Variants of a minibinder against Cetobacterium NADH-quinone oxidoreductase subunit E

The starting design was a 64-residue minibinder that laid two strands, a loop and a helix against NADH-quinone oxidoreductase subunit E from Cetobacterium. Every binding outcome, like every structure, came from computation rather than measurement.

Target sequence, possibly a single domain of the protein: MRENFYEELDIFIENLSDKKNDYKILSYVVEELGYIPEEVKRYICKKLDIFPFTLEGTINFYPKLKNSNKKLIKICKGRVCGKKSTEILNYLEKYLNDKDEYVLEIVGCLGRCNKGPNIWIEGDIYSYNTFEDIKKILEDIRRK

Starting design: GKLVYFRIFIDDGKRRYEFSVKVEFKGFDPEDPEQEARMKKVYEKVQKENFSPEEIIKLFQEAQ

Modelled complex:
Amino acid sequence: MRENFYEELDIFIENLSDKKNDYKILSYVVEELGYIPEEVKRYICKKLDIFPFTLEGTINFYPKLKNSNKKLIKICKGRVCGKKSTEILNYLEKYLNDKDEYVLEIVGCLGRCNKGPNIWIEGDIYSYNTFEDIKKILEDIRRK
Amino acid sequence: GKLVYFRIFIDDGKRRYEFSVKVEFKGFDPEDPEQEARMKKVYEKVQKENFSPEEIIKLFQEAQ
């Protein structure tokens, strides 16, 4: 999770017409992080003066939020295509299926992909060349 | 006190919809497991049974 996430969340909430709209707040979190961390749920509950079960009710009622149980990973191929990028994606899908913790989405552009293939994990963008690069990125994130 | 609101989700076979009720709390603490447990019992009851919004507010008030 990036260093200024809570500051940006506060700004987002202050700009809402209905500052109690937990659906929009949770949607923002999913868009920024690819899932809803438990610490962020607690923060929202305190901010909005609601019980945890109220927030969970919203999460479970809307499909967009209910499917945030697994962490979303976005991967772009950059300008590299063909057999090498297909092999990397196959290894990654197999690796992630063993973890049962992530959902992989292949995207065309991450906004910074001018200089090679990128992967988006928990709000941050990383460059990669090989599947081993991706494994190291994921292992380093888990150690935090 | 604080105005705490609860979202009630209804699926009556024809429509899925939600509404909110607001309940005043004198000692609201969302991190208190005993307070949460009491309120959750009311919440589960109102999801299963047919109560008016006014009755729902009373149930939450009485469970404080």
């Amino acid at each position: 999770m990036r260093e200024n996430f809570y500051e940006e969340l506060d700004i987002f909430i202050e700009n809402l017409s209905d500052k109690k709209n937990d659906y929009k707040i949770l949607s923002y979190v999913v868009e920024e992080l690819g899932y809803i961390p438990e610490e962020v749920k607690r923060y929202i509950c305190k901010k909005l003066d609601i019980f945890p079960f109220t927030l969970e009710g919203t999460i479970n009622f809307y499909p967009k939020l209910k499917n945030s149980n697994k962490k979303l990973i976005k991967i772009c191929k950059g300008r590299v295509c063909g057999k090498k990028s297909t092999e990397i994606l196959n290894y990654l899908e197999k690796y992630l299926n063993d973890k049962d913790e992530y959902v992989l989405e292949i995207v065309g552009c991450l906004g910074r992909c001018n200089k090679g293939p990128n992967i988006w994990i928990e709000g941050d963008i990383y460059s990669y060349n090989t599947f081993e690069d991706i494994k190291k990125i994921l292992e380093d994130i888990r150690r935090k | 006190g604080k105005l705490v609101y609860f979202r009630i989700f209804i699926d009556d076979g024809k429509r899925r919809y939600e509404f909110s009720v607001k309940v005043e709390f004198k000692g609201f603490d969302p991190e208190d497991p005993e307070q949460e447990a009491r309120m959750k019992k009311v919440y589960e009851k109102v999801q299963k049974e047919n109560f008016s919004p006014e009755e729902i507010i009373k149930l939450f008030q009485e469970a404080q």

The binder's first strand ran from target Asp49 past Lys20, Asp22 and Thr54 to Phe61, which the second strand also reached. Side chains from both strands, the loop and the helix gathered around target Phe51, and the helix also covered target Phe53. Each design was compared with the baseline, the best design up to that point, and its edits were carried forward only if it ranked higher.

The first design changed binder phenylalanine 28 to valine, replacing a loop residue that rested on target Asp49, Ile50 and Phe51. The predicted interface was worse than that of the baseline. Val28 only grazed Phe51, and binder Phe25 lost its contact with that ring too. Valine was probably too short to span this patch.

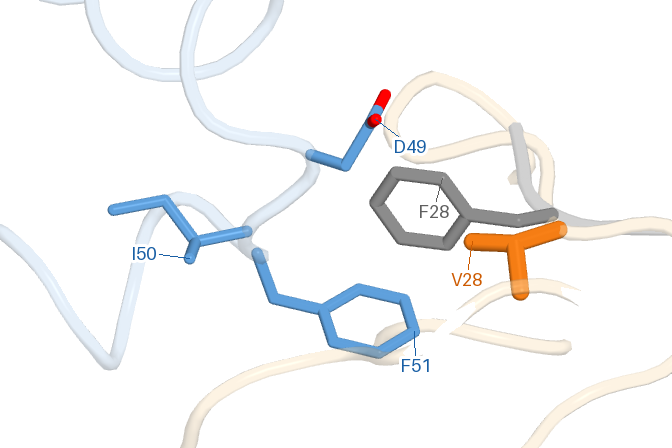
Phenylalanine 28 to valine near target Asp49, Ile50 and Phe51, with the old side chain gray, the new one orange and target residues blue. Each close-up shows one of several predicted models, with close polar atoms joined by dashes; the text follows the consensus of the predictions, so the two can differ.

The next design combined valine 4 to histidine with lysine 40 to phenylalanine. Val4, on the first strand, had touched target Phe51, and Lys40, on the helix, target Phe53. Predicted affinity was reduced. His4 traded the Phe51 contact for a hydrogen bond to the backbone of target Asp49, while Phe40 stayed on Phe53. Binder Lys2, Arg7 and Phe25 also lost contacts. Uncovering Phe51 may have mattered, but the two edits were not separated.

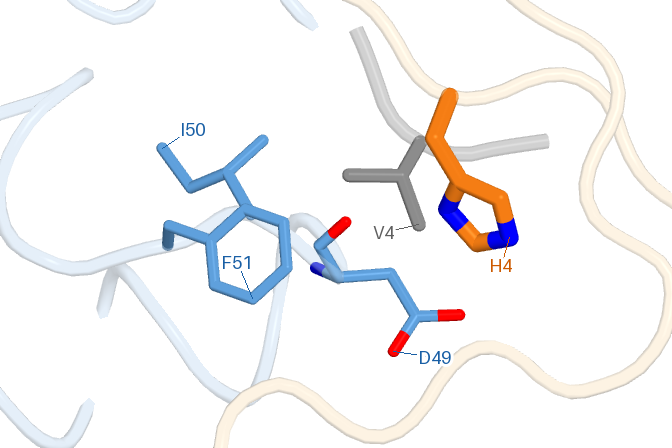
Valine 4 to histidine, with target Asp49, Ile50 and Phe51.

Glutamate 18 to serine shortened a second-strand residue that just brushed target Tyr62. This binder was predicted to hold the target about as well as the baseline. Ser18 made no lasting contact, and there had apparently been little to lose.

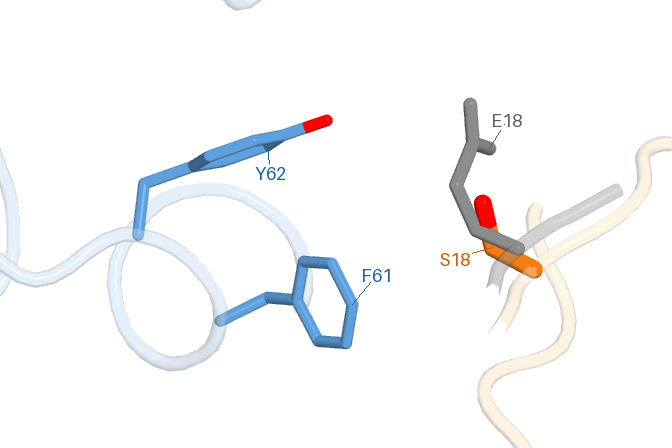
Glutamate 18 to serine, with target Phe61 and Tyr62.

On the helix, tyrosine 43 to tryptophan enlarged a ring that lay against target Phe53. The modelled interaction gained strength, and this design became the baseline. Trp43 kept Phe53 and also reached target Gly57, while binder Glu18 settled against target Phe61. Glycine leaves a helix surface open, and the broader indole probably covered it better.

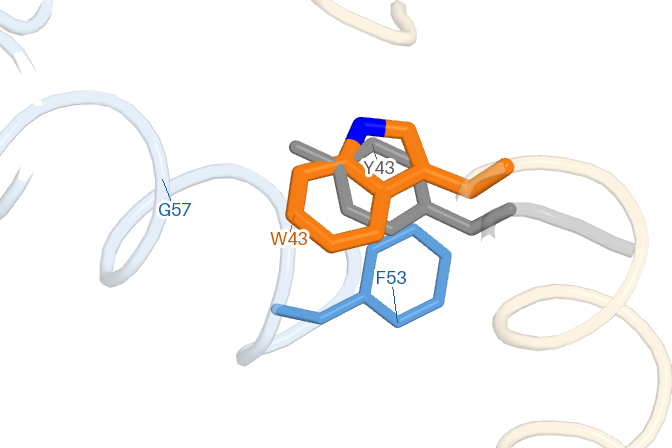
Tyrosine 43 to tryptophan, with target Phe53 and Gly57.

With Trp43 in place, valine 4 to phenylalanine replaced the small side chain touching target Phe51. The binder was predicted to be looser than the baseline. Phe4 contacted target Asp49 and Phe51, but binder Phe28 came off Asp49 and Ile50, and binder Gln35 came off Phe51. The ring seemed to crowd out its neighbours.

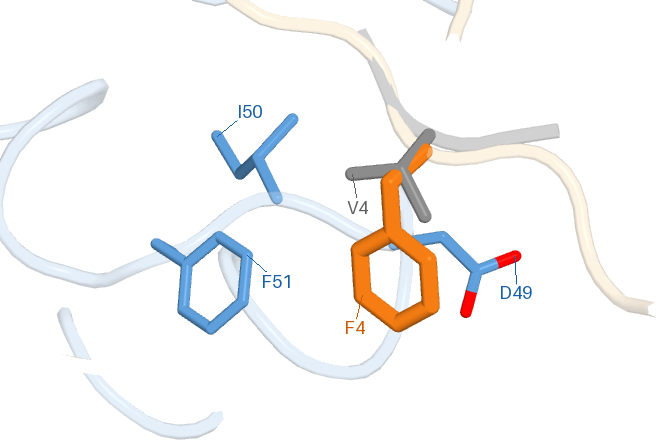
Valine 4 to phenylalanine, with target Asp49, Ile50 and Phe51.

Phenylalanine 28 to tyrosine added a hydroxyl to the ring lying on target Asp49, Ile50 and Phe51. The computed interface was about equal to that of the baseline, so Phe28 stayed. Tyr28 still lay on Asp49 and Phe51 but now engaged Ile50 by a hydrogen bond to its backbone. Taken with the valine result, this suggested that a large ring was the useful feature.

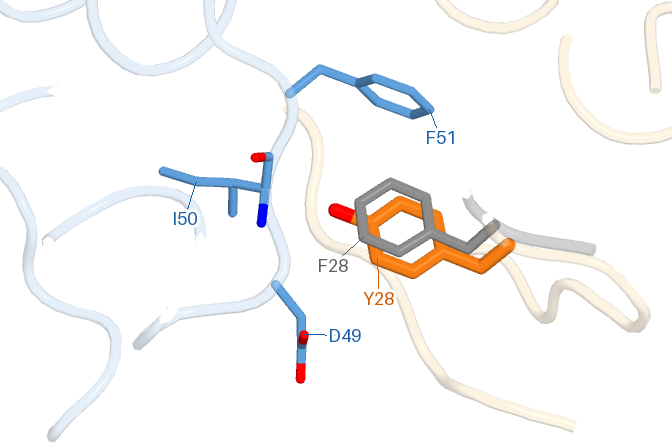
Phenylalanine 28 to tyrosine, with target Asp49, Ile50 and Phe51.

Tyrosine 5 to phenylalanine removed the hydroxyl from a first-strand residue that leaned on target Lys20. Predicted affinity was essentially unaltered. Phe5 touched target Leu48, Ile50 and Thr54 as well as Lys20, so a wider footprint was not in itself an advantage.

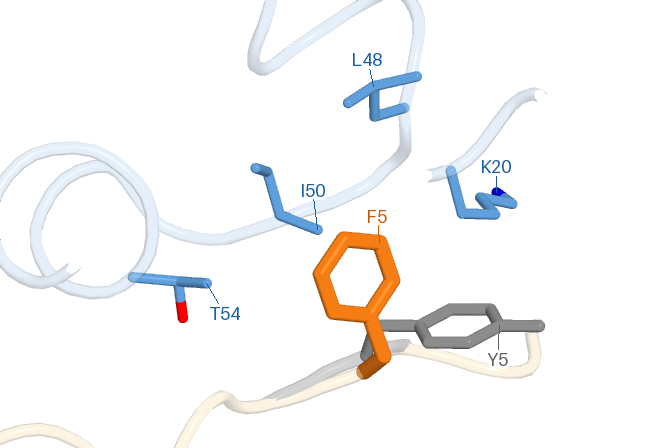
Tyrosine 5 to phenylalanine, with target Lys20, Leu48, Ile50 and Thr54.

Tyrosine 5 to methionine was then paired with phenylalanine 6 to isoleucine. Tyr5 had rested on target Lys20, and its strand neighbour Phe6 on target Phe51 and Phe53. This binder was predicted to hold the target better than the baseline, and both edits were carried forward. Met5 touched Lys20 and Ile50, while Ile6 kept only Phe51. Binder Arg7 gained a backbone hydrogen bond to target Thr54, and binder Pro30 and Glu31 reached target Lys46. Slimmer side chains may have let the strand and loop seat more closely, though neither edit could be credited alone.

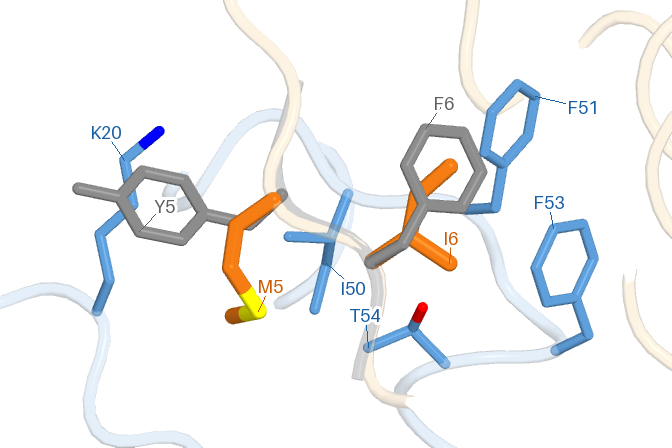
Tyrosine 5 to methionine and phenylalanine 6 to isoleucine, with target Lys20, Ile50, Phe51, Phe53 and Thr54.

Proline 30 to leucine altered a loop residue now touching target Cys45 and Lys46. The modelled interaction kept roughly the strength of the baseline. Leu30 retained both contacts, although binder Glu31 no longer lay against Lys46 and binder Glu36 lost a hydrogen bond to the backbone of target Phe53. The rigidity of proline appeared unnecessary here.

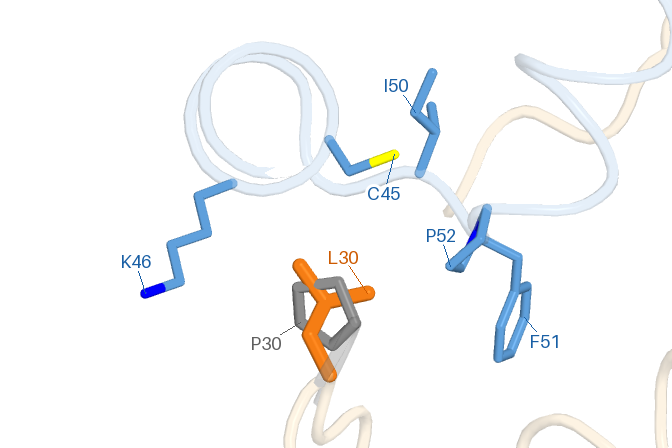
Proline 30 to leucine, with target Cys45, Lys46, Ile50, Phe51 and Pro52.

Proline 30 to phenylalanine put an aromatic ring at the same site beside target Cys45 and Lys46. Predicted binding was on par with the baseline. Phe30 additionally reached target Arg42, while binder Glu31 lost its packing and salt bridge with Lys46. Gain and loss may have cancelled, or this edge may have contributed little.

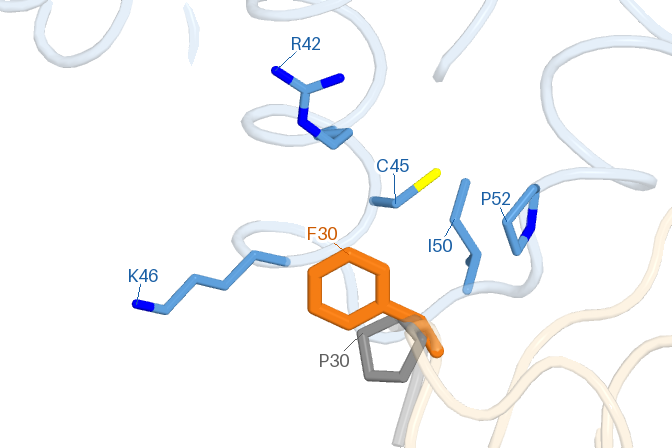
Proline 30 to phenylalanine, with target Arg42, Cys45, Lys46, Ile50 and Pro52.

Another design joined valine 4 to isoleucine with phenylalanine 9 to glutamate, both on the first strand. Val4 had touched target Phe51, and Phe9 had covered Gly57, Thr58 and Phe61 on a target helix. The predicted interface was far worse than that of the baseline. Ile4 added target Asp49, whereas Glu9 lost Thr58. Binder Arg7 formed a hydrogen bond to Thr58, giving up its bond to the target Lys20 backbone and its packing on Asp22, and binder Met5 left Ile50. A charge on this largely nonpolar surface was a plausible cause, but its effect was not isolated.

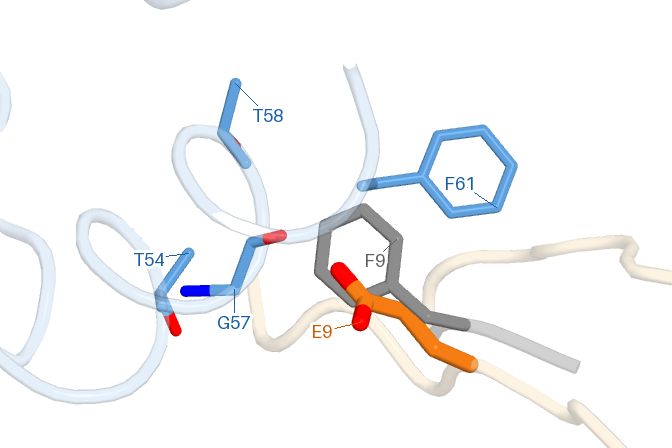
Phenylalanine 9 to glutamate, with target Thr54, Gly57, Thr58 and Phe61.

Isoleucine 10 to lysine changed a strand residue that only skimmed target Phe61. Expected affinity was about the same. Lys10 made equally little contact, probably because strand side chains alternate in direction and this one faced away from the surface covered by binder Phe9.

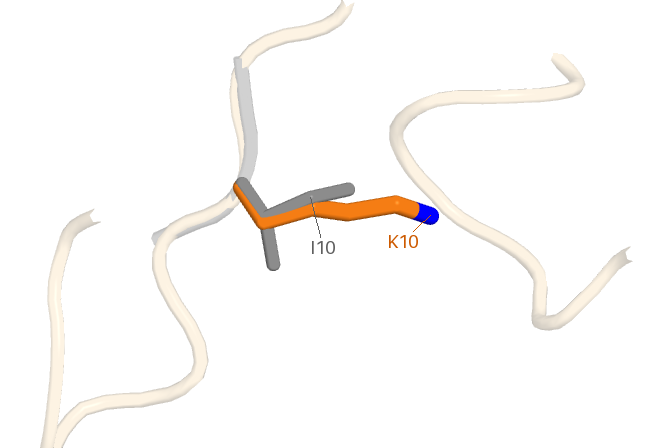
Isoleucine 10 to lysine, with no target residue near enough to draw.

Phenylalanine 9 to tyrosine added a hydroxyl to the ring covering target Gly57, Thr58 and Phe61. This binder was predicted to hold the target less well than the baseline. Tyr9 kept Gly57 and Phe61 but lost Thr58, and binder Arg7 and Met5 shifted as they had in the Glu9 design. The site therefore seemed to need a close fit that an aromatic ring alone did not guarantee.

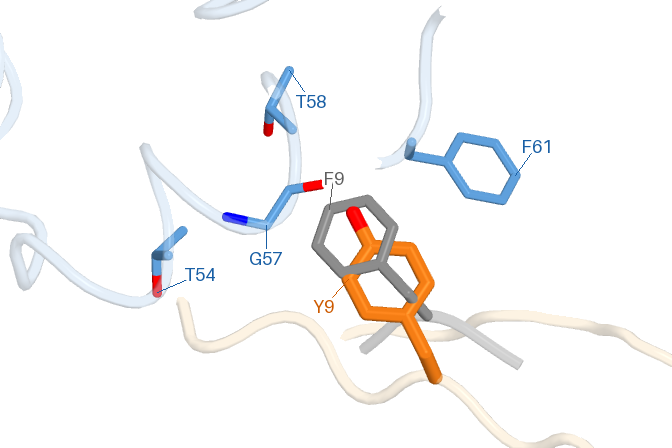
Phenylalanine 9 to tyrosine, with target Thr54, Gly57, Thr58 and Phe61.

Glutamate 36 to tryptophan replaced a helix residue that lay along target Phe51, Pro52 and Phe53 and hydrogen-bonded to the Phe53 backbone. The modelled interaction lost strength against the baseline. Trp36 touched only Pro52, and binder Pro30 left target Lys46. A carboxylate suits the exposed backbone amides at the start of a helix, and the bulky indole probably could match neither that chemistry nor the fit.

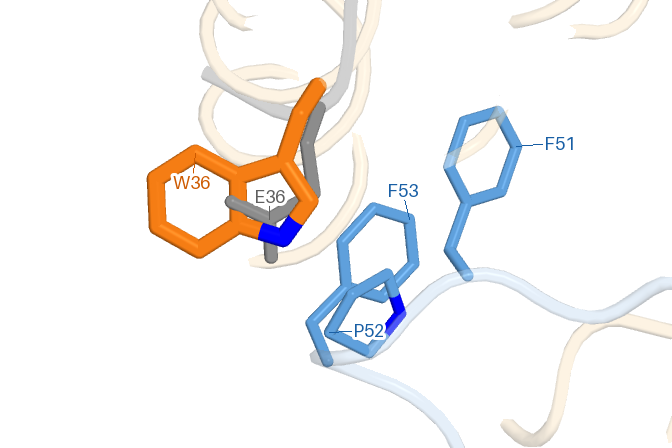
Glutamate 36 to tryptophan, with target Phe51, Pro52 and Phe53.

Phenylalanine 9 to proline came together with glycine 27 to asparagine. Phe9 had covered target Gly57, Thr58 and Phe61, whereas Gly27, in the loop, had no stable target contact. The binder was predicted to be much looser than the baseline. Pro9 reached only Phe61, Asn27 did not engage the target, and binder Arg7 and Met5 rearranged as before. Proline lacks both an aromatic ring and a backbone amide hydrogen, so it may have uncovered the site and disturbed the strand.

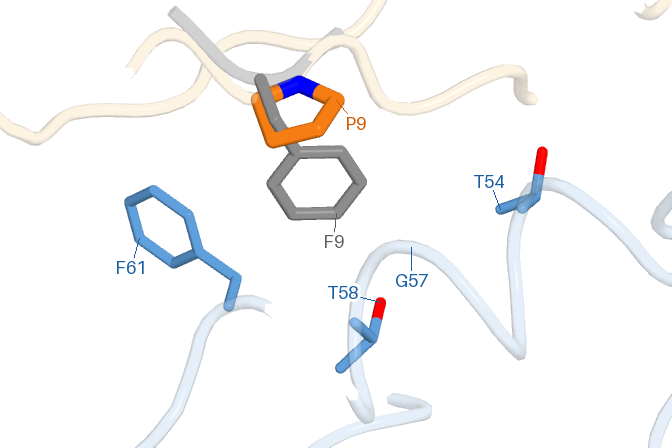
Phenylalanine 9 to proline, with target Thr54, Gly57, Thr58 and Phe61.

Arginine 7 to lysine altered a first-strand residue that formed a salt bridge with target Asp22, lay against Thr54, and made hydrogen bonds with Thr54 and the Lys20 backbone. The computed interface about equalled that of the baseline. Lys7 kept all but the Lys20 bond, and binder Glu18 moved its packing from target Phe61 to Tyr62. A long, positive side chain appeared sufficient, and loss of the Lys20 bond alone was unlikely to explain the position 9 results.

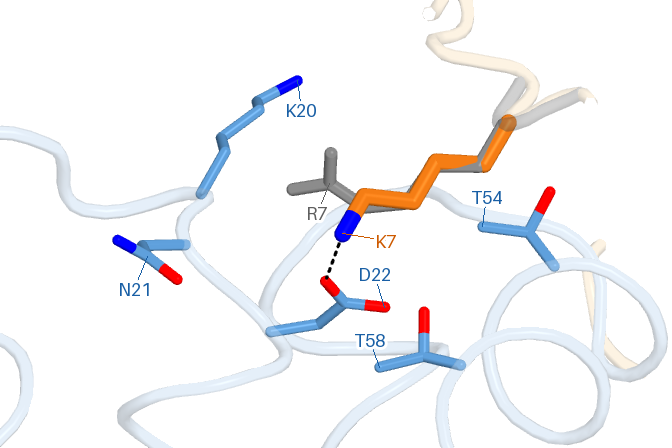
Arginine 7 to lysine, with target Lys20, Asn21, Asp22, Thr54 and Thr58.

Phenylalanine 9 to leucine was combined with glutamate 18 to serine. Phe9 had lain on target Gly57, Thr58 and Phe61, and in this baseline Glu18 touched Phe61 and hydrogen-bonded to target Tyr62. Predicted affinity fell. Leu9 lost Thr58, and Ser18 scarcely reached either partner. Binder Arg7 again turned to Thr58, this time also losing its backbone bond to Thr54. Leucine probably filled the site incompletely, but serine may have shared the cost, since Glu18 was more engaged than when first edited.

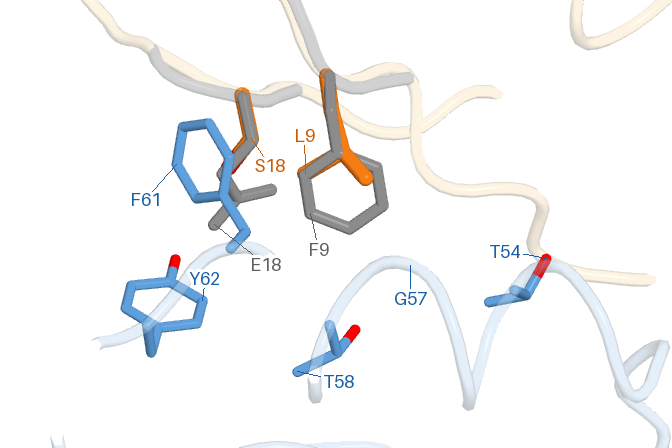
Phenylalanine 9 to leucine and glutamate 18 to serine, with target Thr54, Gly57, Thr58, Phe61 and Tyr62.

Glycine 27 to asparagine was then made alone, at the loop position without a settled target contact. The modelled interaction kept about the strength of the baseline. Asn27 likewise found no partner, which pointed to Pro9 as the source of the large loss when the two were combined.

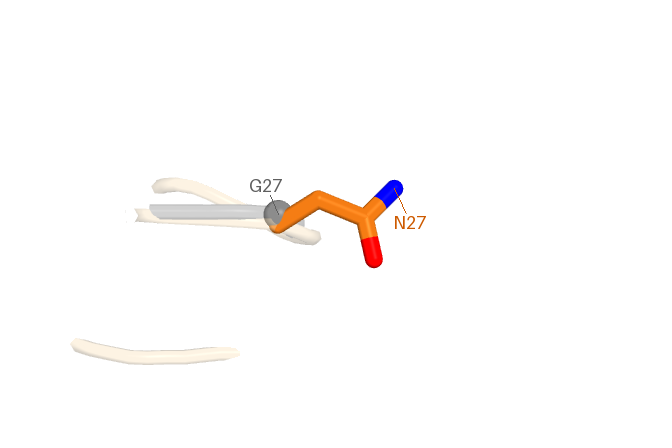
Glycine 27 to asparagine, with no target residue near enough to draw.

Glycine 27 to asparagine was also paired with glutamate 31 to aspartate. Gly27 had stood clear of the target, while Glu31, in the same loop, lay against target Lys46 and formed a salt bridge with it. Predicted binding was on par with the baseline. Asn27 remained unengaged, and Asp31 kept the salt bridge without the packing, suggesting that side-chain length mattered little here.

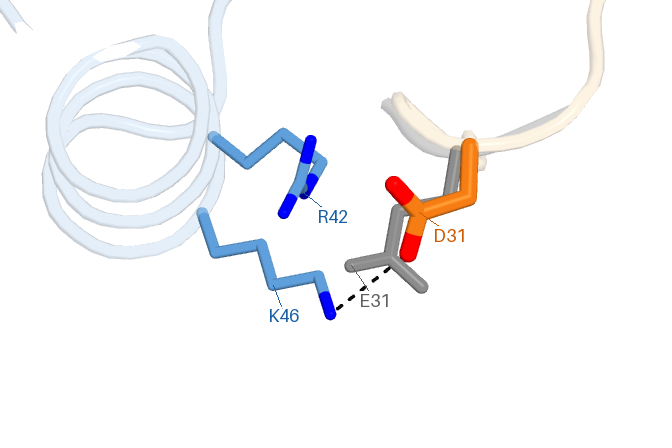
Glutamate 31 to aspartate, with target Arg42 and Lys46.

The best design of the series carried tyrosine 43 to tryptophan, tyrosine 5 to methionine and phenylalanine 6 to isoleucine. It ranked far above the starting design in predicted binding, and its interface was modelled with confidence.

Final design: GKLVMIRIFIDDGKRRYEFSVKVEFKGFDPEDPEQEARMKKVWEKVQKENFSPEEIIKLFQEAQ

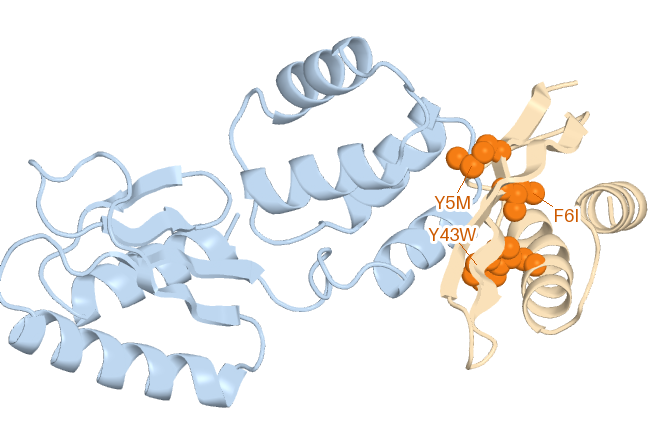
The whole final complex, with the target pale blue, the binder pale orange and side chains that differ from the start as orange spheres.

Overall, the predictions favored closely fitted, mostly nonpolar cover for target Phe51, Phe53 and the helical surface from Gly57 to Phe61. On the binder, this meant phenylalanine at position 9, tryptophan at 43, phenylalanine or tyrosine at 28, a compact valine at 4, and methionine and isoleucine together at 5 and 6. The favored polar residues were arginine or lysine at 7, facing target Asp22, and glutamate at 36, beside the target Phe53 backbone. Binder Lys2, Arg16, Phe25, Gln35 and Met39 also lined the interface but were never varied, while positions 10, 27, 30 and 31 tolerated the edits tried. The predictions argued against a small residue at 28, a bulky ring at 4 or 36, and replacement of Phe9, with the designs carrying glutamate or proline there faring worst.